Interviewer: The target is the acyl-CoA thioesterase from Rhodohalobacter sp. SW132.

Target sequence: MICTSIQIKPISLLKNTFQPNEFFHKTSVDIRFRDLDPLQHVNNAVFNTYFEEARIRFIQTIPELHSSMQNGFSFVLAHLDLKYIKPVLYDEKISVYSSLKEVGNSSVTGIQAIFNQKGEIKAVAQTTGVWYDVKKKRPAKLPDISNLDQYFLKSSDG

Starting minibinder: SISIIIELEGFASVLPESADDRERKRALARNYKYVLRILESNGAGSEENLERLREAFAEVLSQYFSEETIREIFEEALRQ

Structure prediction before any mutation:
Amino acid sequence: MICTSIQIKPISLLKNTFQPNEFFHKTSVDIRFRDLDPLQHVNNAVFNTYFEEARIRFIQTIPELHSSMQNGFSFVLAHLDLKYIKPVLYDEKISVYSSLKEVGNSSVTGIQAIFNQKGEIKAVAQTTGVWYDVKKKRPAKLPDISNLDQYFLKSSDG
Amino acid sequence: SISIIIELEGFASVLPESADDRERKRALARNYKYVLRILESNGAGSEENLERLREAFAEVLSQYFSEETIREIFEEALRQ
Repeated sequence: MICTSIQIKPISLLKNTFQPNEFFHKTSVDIRFRDLDPLQHVNNAVFNTYFEEARIRFIQTIPELHSSMQNGFSFVLAHLDLKYIKPVLYDEKISVYSSLKEVGNSSVTGIQAIFNQKGEIKAVAQTTGVWYDVKKKRPAKLPDISNLDQYFLKSSDG
Repeated sequence: SISIIIELEGFASVLPESADDRERKRALARNYKYVLRILESNGAGSEENLERLREAFAEVLSQYFSEETIREIFEEALRQ
């Protein structure tokens, strides 16, 4: 059973301060007719798919993780935070931007955002995955990652 | 576990630049229905949550519109 908590905020008390250039990785999204709901917005169930595909592609760019995944390791999803900020309309072009936020001994927290072609933020996702030895069916220590800082969010160039 | 946050200001403030009252009401009704779909798609479409959503969305709208206009927006959402 997955525990889901939902917060509905009548007034935004915090600005979203992310910019596309703060992120390490970009995945372009092809919005399909099937991705639209009857209200001509992108179906929110597809948003999670966009974030998931982008995470997979981002992780593949990290050689130490990609190599270990071919040798019986993978991430198991521990936590997902989704923040819906603005609707995505059928005539917008969007991309998912991805970076690391925290790296523990056996866990990685990533941060992702969806922006449209004008740089308007639409959604944010924060995902925590636990590194897992598939054969032994238990958590494992992450491999050492060279130049780890390059994958993290960057300071805004202002 | 899954945690979902919906920032209603972004959905209540995305309006066409049109000055037409009818177009504004239709746009806001569509945005309200979109948030309803987010709740339902995530298994959170209980009567209690839908009532909370309506109240919260109305609260944001009350900064800009009369009670009559807000009522008309929700009526338009039912028609859509």

Designer: All structures and binding outcomes here are computed by a model rather than measured.

Interviewer: What happens with S3T and Q63A together in the binder?

Designer: The pair is predicted to be harmless, with no real gain. Thr3, on the binder's strand, keeps serine's backbone hydrogen bonds to target Leu80 and Leu82 and adds hydrogen bonds to target Ser5 and Asp81. Ala63, on the third helix, loses glutamine's faint contact with target Ile11. The starting sequence remains the working design.

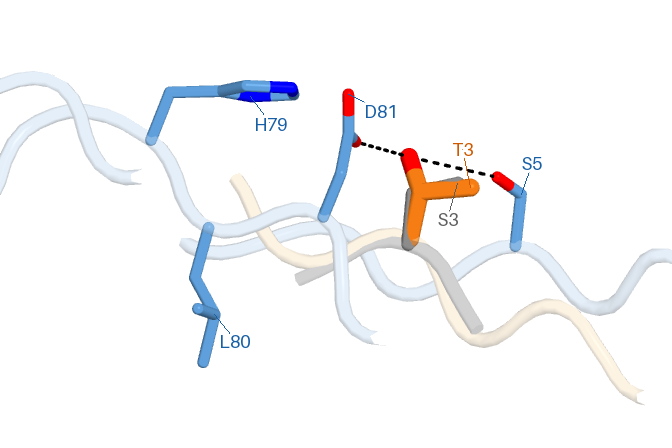
S3T beside target Ser5, His79, Leu80 and Asp81, with the old side chain gray, the new one orange and target residues blue. Each close-up shows one of several predicted models, with close polar atoms joined by dashes; a bond that most other predictions lack is treated as absent in the text.

Interviewer: And S3A alone?

Designer: It scores level with the working design and is not kept. Alanine stops resting against target Asp81 but retains the backbone bonds, which suggests that strand pairing does not need serine's hydroxyl.

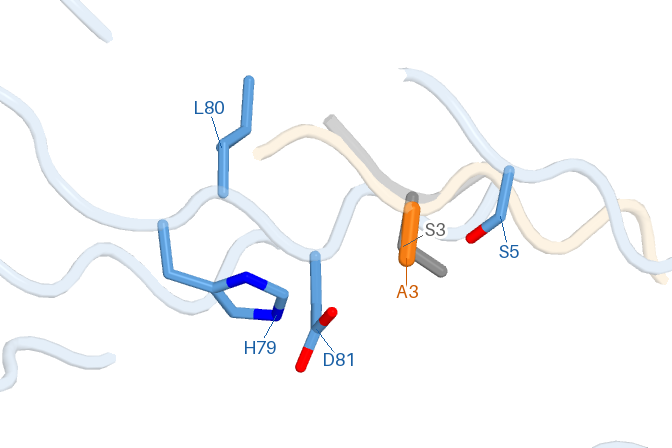
S3A with target Ser5, His79, Leu80 and Asp81.

Interviewer: How does the mutant with F11P and I38L fare?

Designer: It is a large predicted loss, and the model cannot place it reliably. Phe11, on the first helix, normally lies against target Tyr84, Ile85, Lys86 and Pro87, while Ile38, on the second, meets target Asn44 and Tyr84. Proline removes the aromatic ring and may distort the helix, and leucine branches differently from isoleucine. Either could be responsible.

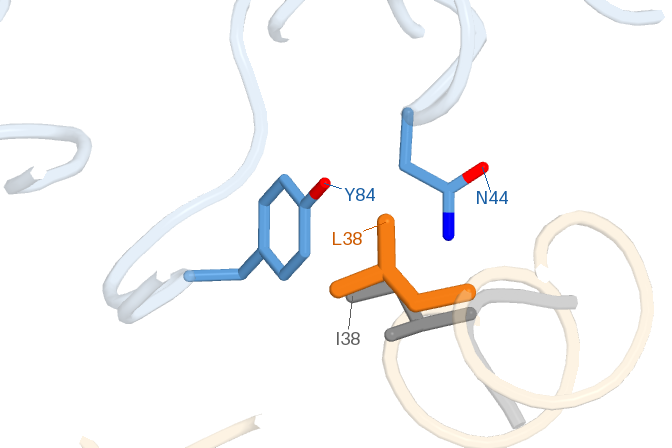
I38L with target Asn44 and Tyr84.

Interviewer: What about F11N with N42D?

Designer: That scores far below the working design, with no dependable bound structure. Asparagine is small and polar, probably a poor cover for the surface under Phe11. Aspartate puts a charge on the second helix where Asn42 only grazes target Thr4, Ile6, Asn44 and Tyr84. Their effects cannot be separated.

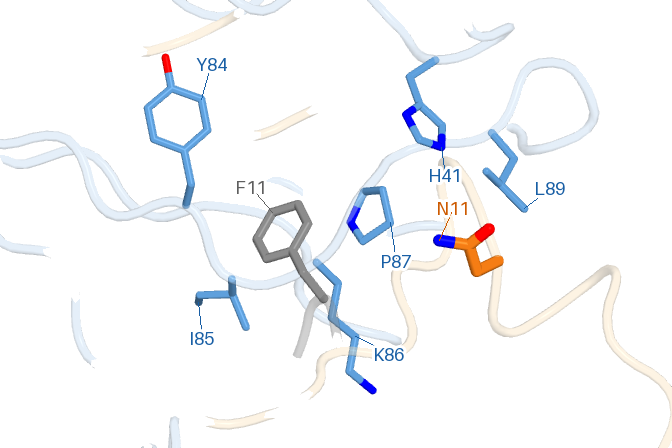
F11N laid onto the earlier design's pose, with target His41, Tyr84, Ile85, Lys86, Pro87 and Leu89.

Interviewer: What does K33A do?

Designer: It is expected to hurt, and the binding pose becomes uncertain. Lys33, on the second helix, only brushes target Leu39, so its contacts do not explain the loss.

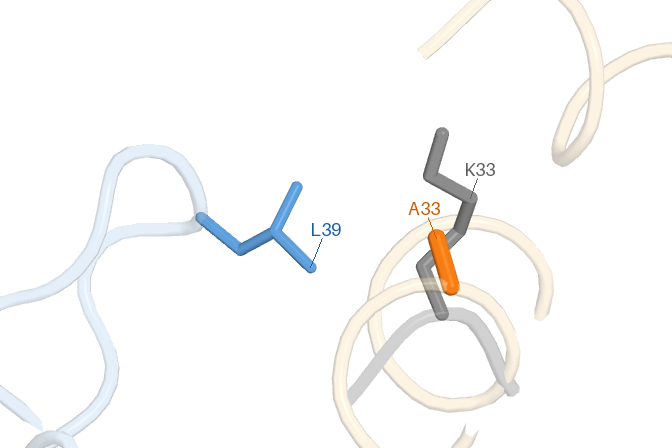
K33A laid onto the earlier design's pose, near target Leu39.

Interviewer: Suppose K33Y is combined with I2A.

Designer: The combination is predicted to be harmful, again without a trustworthy pose. The binder's Ile2 sits against the target's own Ile2 and pairs its backbone with target Cys3 and Ser5. Alanine would offer less hydrophobic surface there. But replacing Lys33 alone is already unfavorable with alanine, so the loss cannot be pinned on I2A.

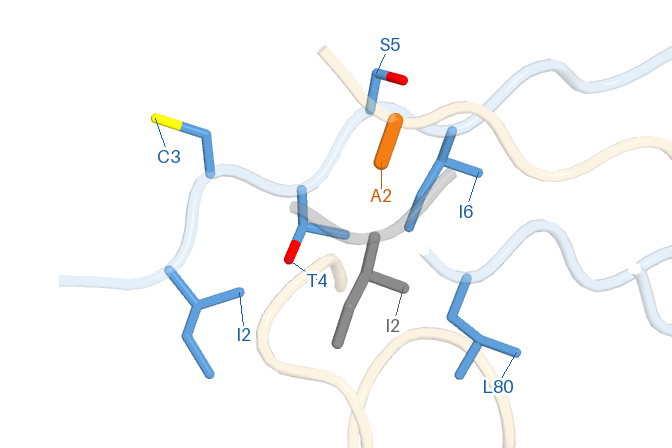
I2A laid onto the earlier design's pose, with target Ile2, Cys3, Thr4, Ser5, Ile6 and Leu80.

Interviewer: How about Y34F and S41N?

Designer: They give a predicted gain, and this mutant becomes the working design. Both are on the second helix. Tyr34 leans on target His41 and Pro87 and hydrogen-bonds to the backbone of target Val42, whereas Phe34 settles against target Asn43 and Asn44. Asn41 only skims target Asn44, to which Ser41 makes a hydrogen bond. Perhaps the ring fits better without its hydroxyl, outweighing the lost bonds, but neither mutation can take the credit alone.

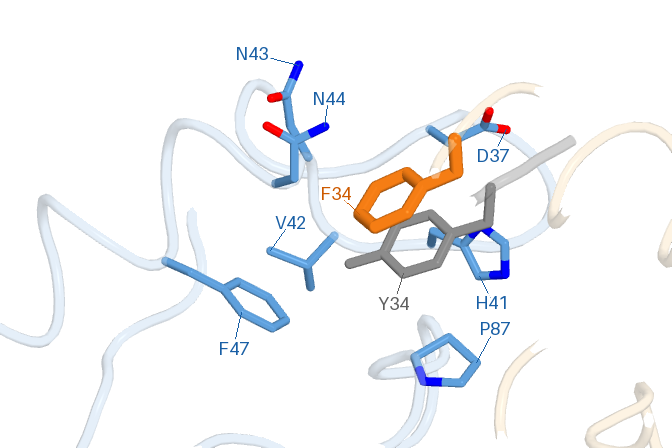
Y34F with target Asp37, His41, Val42, Asn43, Asn44, Phe47 and Pro87.

Interviewer: What is the effect of E7L?

Designer: It is expected to hurt badly, leaving no reliable pose. Glu7, at the end of the binder's strand, forms a salt bridge with target Lys83, rests against Ile85 and bonds to the backbone of Tyr84. Leucine could keep the backbone bond but cannot pair with lysine's charge, which is the likely cost.

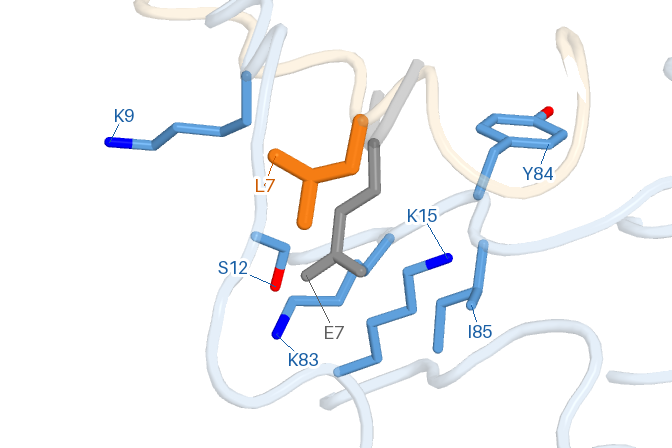
E7L laid onto the earlier design's pose, with target Lys9, Ser12, Lys15, Lys83, Tyr84 and Ile85.

Interviewer: And I4H together with F11R?

Designer: The mutant scores far below the working design and has no convincing placement. Ile4 pairs its backbone with target Ser5 and Gln7, and its side chain nestles against target Ile6 and Tyr84. Histidine brings polarity to that hydrophobic spot, while Arg11 would put a positive charge near target Lys86. Either or both may be to blame.

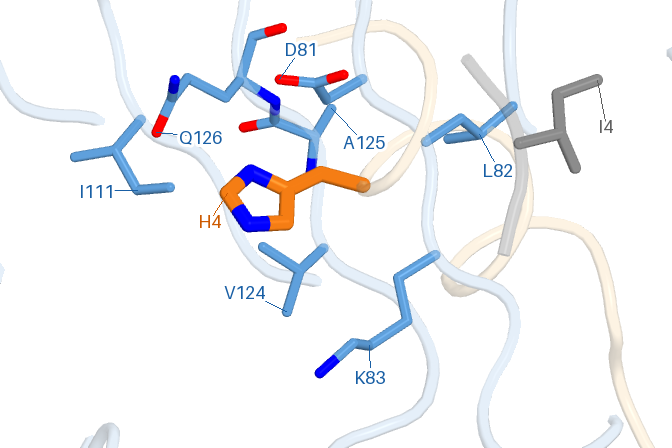
I4H laid onto the earlier design's pose, with target Asp81, Leu82, Lys83, Ile111, Val124, Ala125 and Gln126.

Interviewer: What comes of E9N?

Designer: It is predicted to be harmless but no better, so Glu9 stays. On the first helix, glutamate just grazes target Pro10, and asparagine is similarly loose against Pro10 and Ser12. The position seems peripheral.

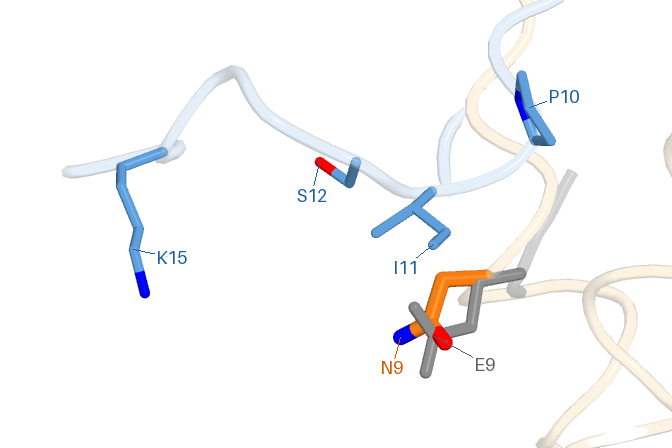
E9N with target Pro10, Ile11, Ser12 and Lys15.

Interviewer: What does S3R do?

Designer: It is predicted to be helpful and joins the working design. Arg3 preserves the backbone bonds to target Leu80 and Leu82 and adds a salt bridge with target Asp81. Binder Phe34 also gains contact with target Tyr84. Since threonine and alanine bring no gain here, a long, positively charged side chain is probably what makes the difference.

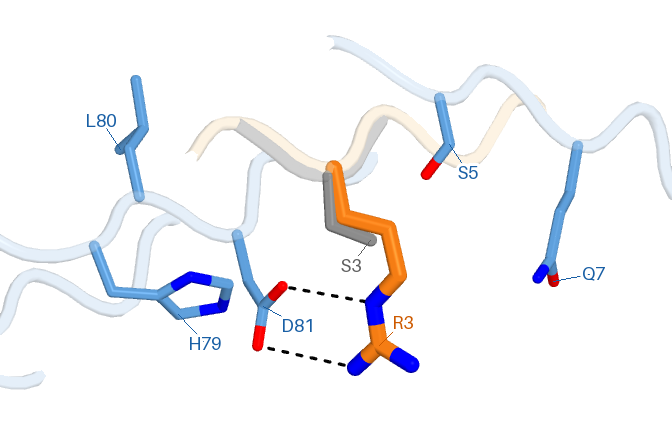
S3R with target Ser5, Gln7, His79, Leu80 and Asp81.

Interviewer: How do I6E and R30L turn out?

Designer: A large predicted loss follows, and the model finds no firm pose. The binder's Ile6 bonds to the backbone of target Gln7 and Lys9 and lies against Tyr84, so glutamate could bury a charge beside that ring. Leu30 replaces an arginine on the second helix that touches target Leu39. The share of each is unknown.

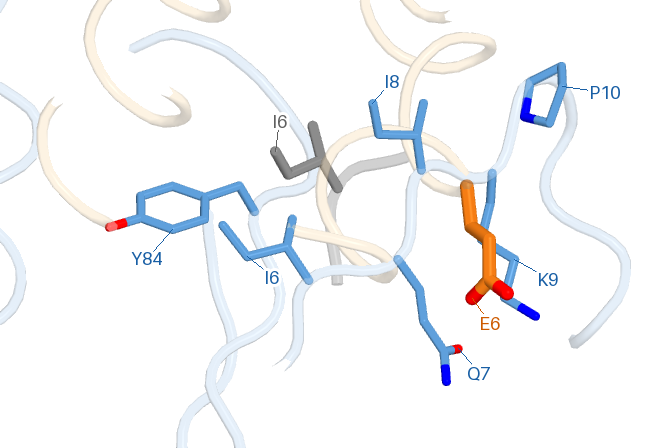
I6E laid onto the earlier design's pose, with target Ile6, Gln7, Ile8, Lys9, Pro10 and Tyr84.

Interviewer: And I6F with L8Q?

Designer: These are expected to hurt severely, and the complex is unresolved. Phenylalanine is hydrophobic but may be too bulky beside target Tyr84. Leu8, at the start of the first helix, covers target Ile8, Lys9 and Pro10, a largely nonpolar surface that glutamine probably suits less well. Neither mutation is isolated.

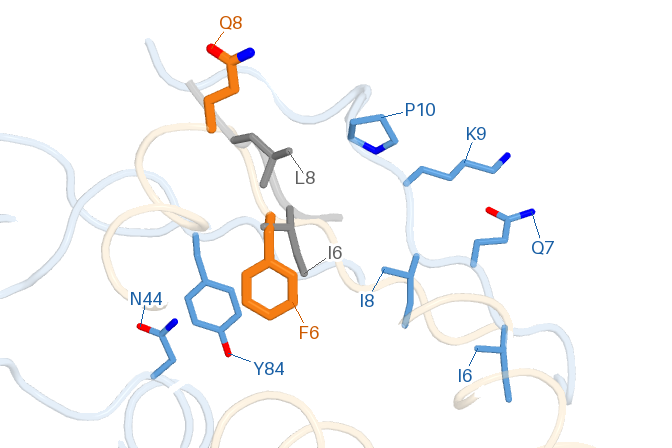
I6F and L8Q with target Ile6, Gln7, Ile8, Lys9, Pro10, Asn44 and Tyr84.

Interviewer: What happens with F34Q?

Designer: It scores below the working design. Gln34 hydrogen-bonds to target Asn44 and the backbone of Val42, but gives up the ring's packing against target His41, Asn44 and Tyr84. Binder Ile6 and Leu8 also lose their backbone bonds to target Lys9. Ring packing appears to be worth more here than polar bonds, consistent with the earlier mutant that gives up tyrosine's bond to Val42.

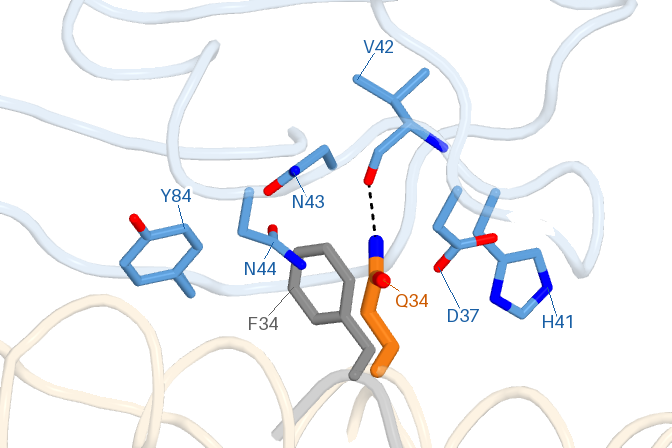
F34Q with target Asp37, His41, Val42, Asn43, Asn44 and Tyr84.

Interviewer: What about L15V and Q63R?

Designer: The pair yields a large predicted gain, and both enter the working design. Arg63 lies against target Ile11, which glutamine hardly reaches. Val15, in a loop, touches target Leu89 as lightly as leucine does, but neighboring Pro16 now rests on it. Arginine's long aliphatic stem and a repositioned loop may both contribute, though these modest contacts do not fully explain the size of the gain.

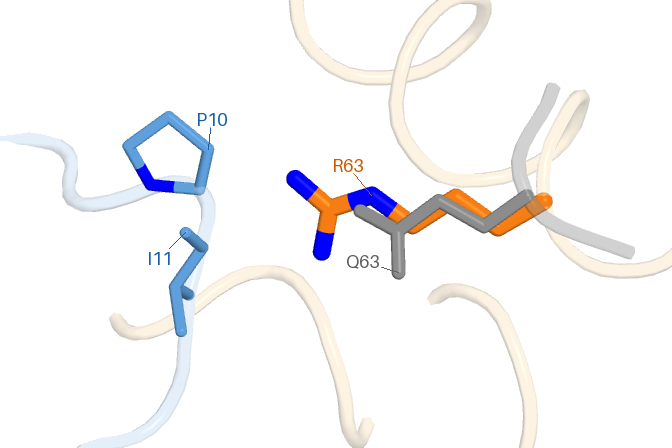
Q63R with target Pro10 and Ile11.

Interviewer: How does F11W compare?

Designer: It is predicted to be harmful, so Phe11 stays. Tryptophan touches the same target residues, Tyr84 through Pro87, but binder Phe34 loses its contact with Tyr84. The larger ring may disturb the fit nearby, so being aromatic is apparently not enough.

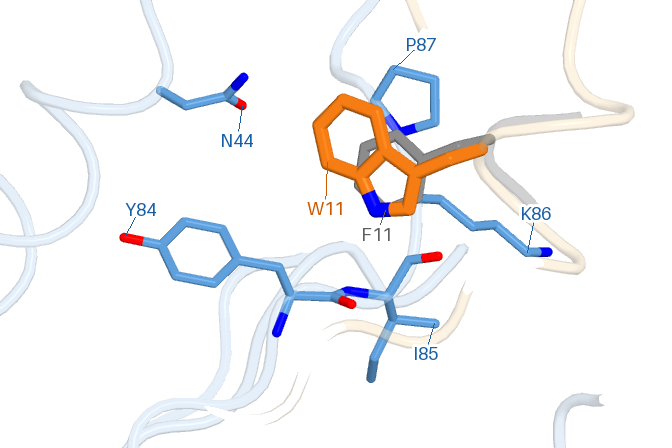
F11W with target Asn44, Tyr84, Ile85, Lys86 and Pro87.

Interviewer: Which design comes out best overall?

Designer: The one carrying S3R, L15V, Y34F, S41N and Q63R. It scores far above the start, with a confidently predicted interface.

Final sequence: SIRIIIELEGFASVVPESADDRERKRALARNYKFVLRILENNGAGSEENLERLREAFAEVLSRYFSEETIREIFEEALRQ

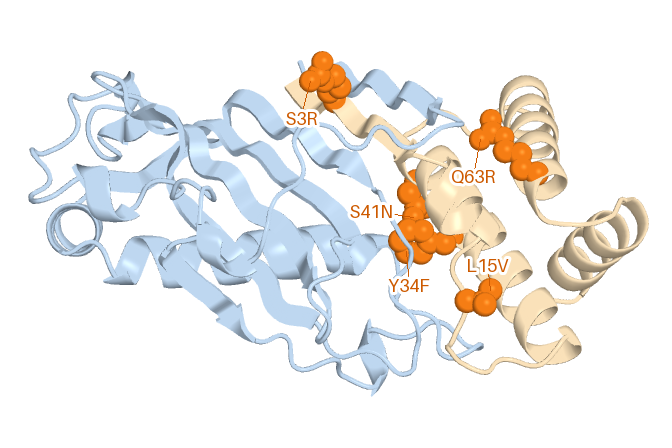
The whole final complex, with the target pale blue, the binder pale orange and side chains that differ from the start as orange spheres.

Interviewer: What does this target want from a binder?

Designer: The predictions favor a strand, binder residues 1 to 7, paired between two target segments, Cys3 to Lys9 and Ala78 to Tyr84. Along it, they favor complementary charges: Arg3 for target Asp81 and Glu7 for target Lys83.

Around target Tyr84, they favor hydrophobic side chains of the right size: Phe11 and Phe34, along with Ile4, Ile6 and Ile38. Binder Ile2 and Leu8 cover nonpolar spots on the target's N-terminal segment. The evidence for those isoleucines and Leu8 is weaker, coming from contacts and paired mutations. Phe34 with Asn41 is favored as a pair, as is Val15 with Arg63, which sit by target Leu89 and Ile11 respectively.

Position 9 tolerates asparagine. The predictions argue against removing the charge at 7, enlarging the ring at 11, trading the ring at 34 for glutamine, or replacing Lys33, even though it hardly touches the target. Polar or charged side chains in the hydrophobic positions also look risky, and extra hydrogen bonds alone do not ensure a predicted gain.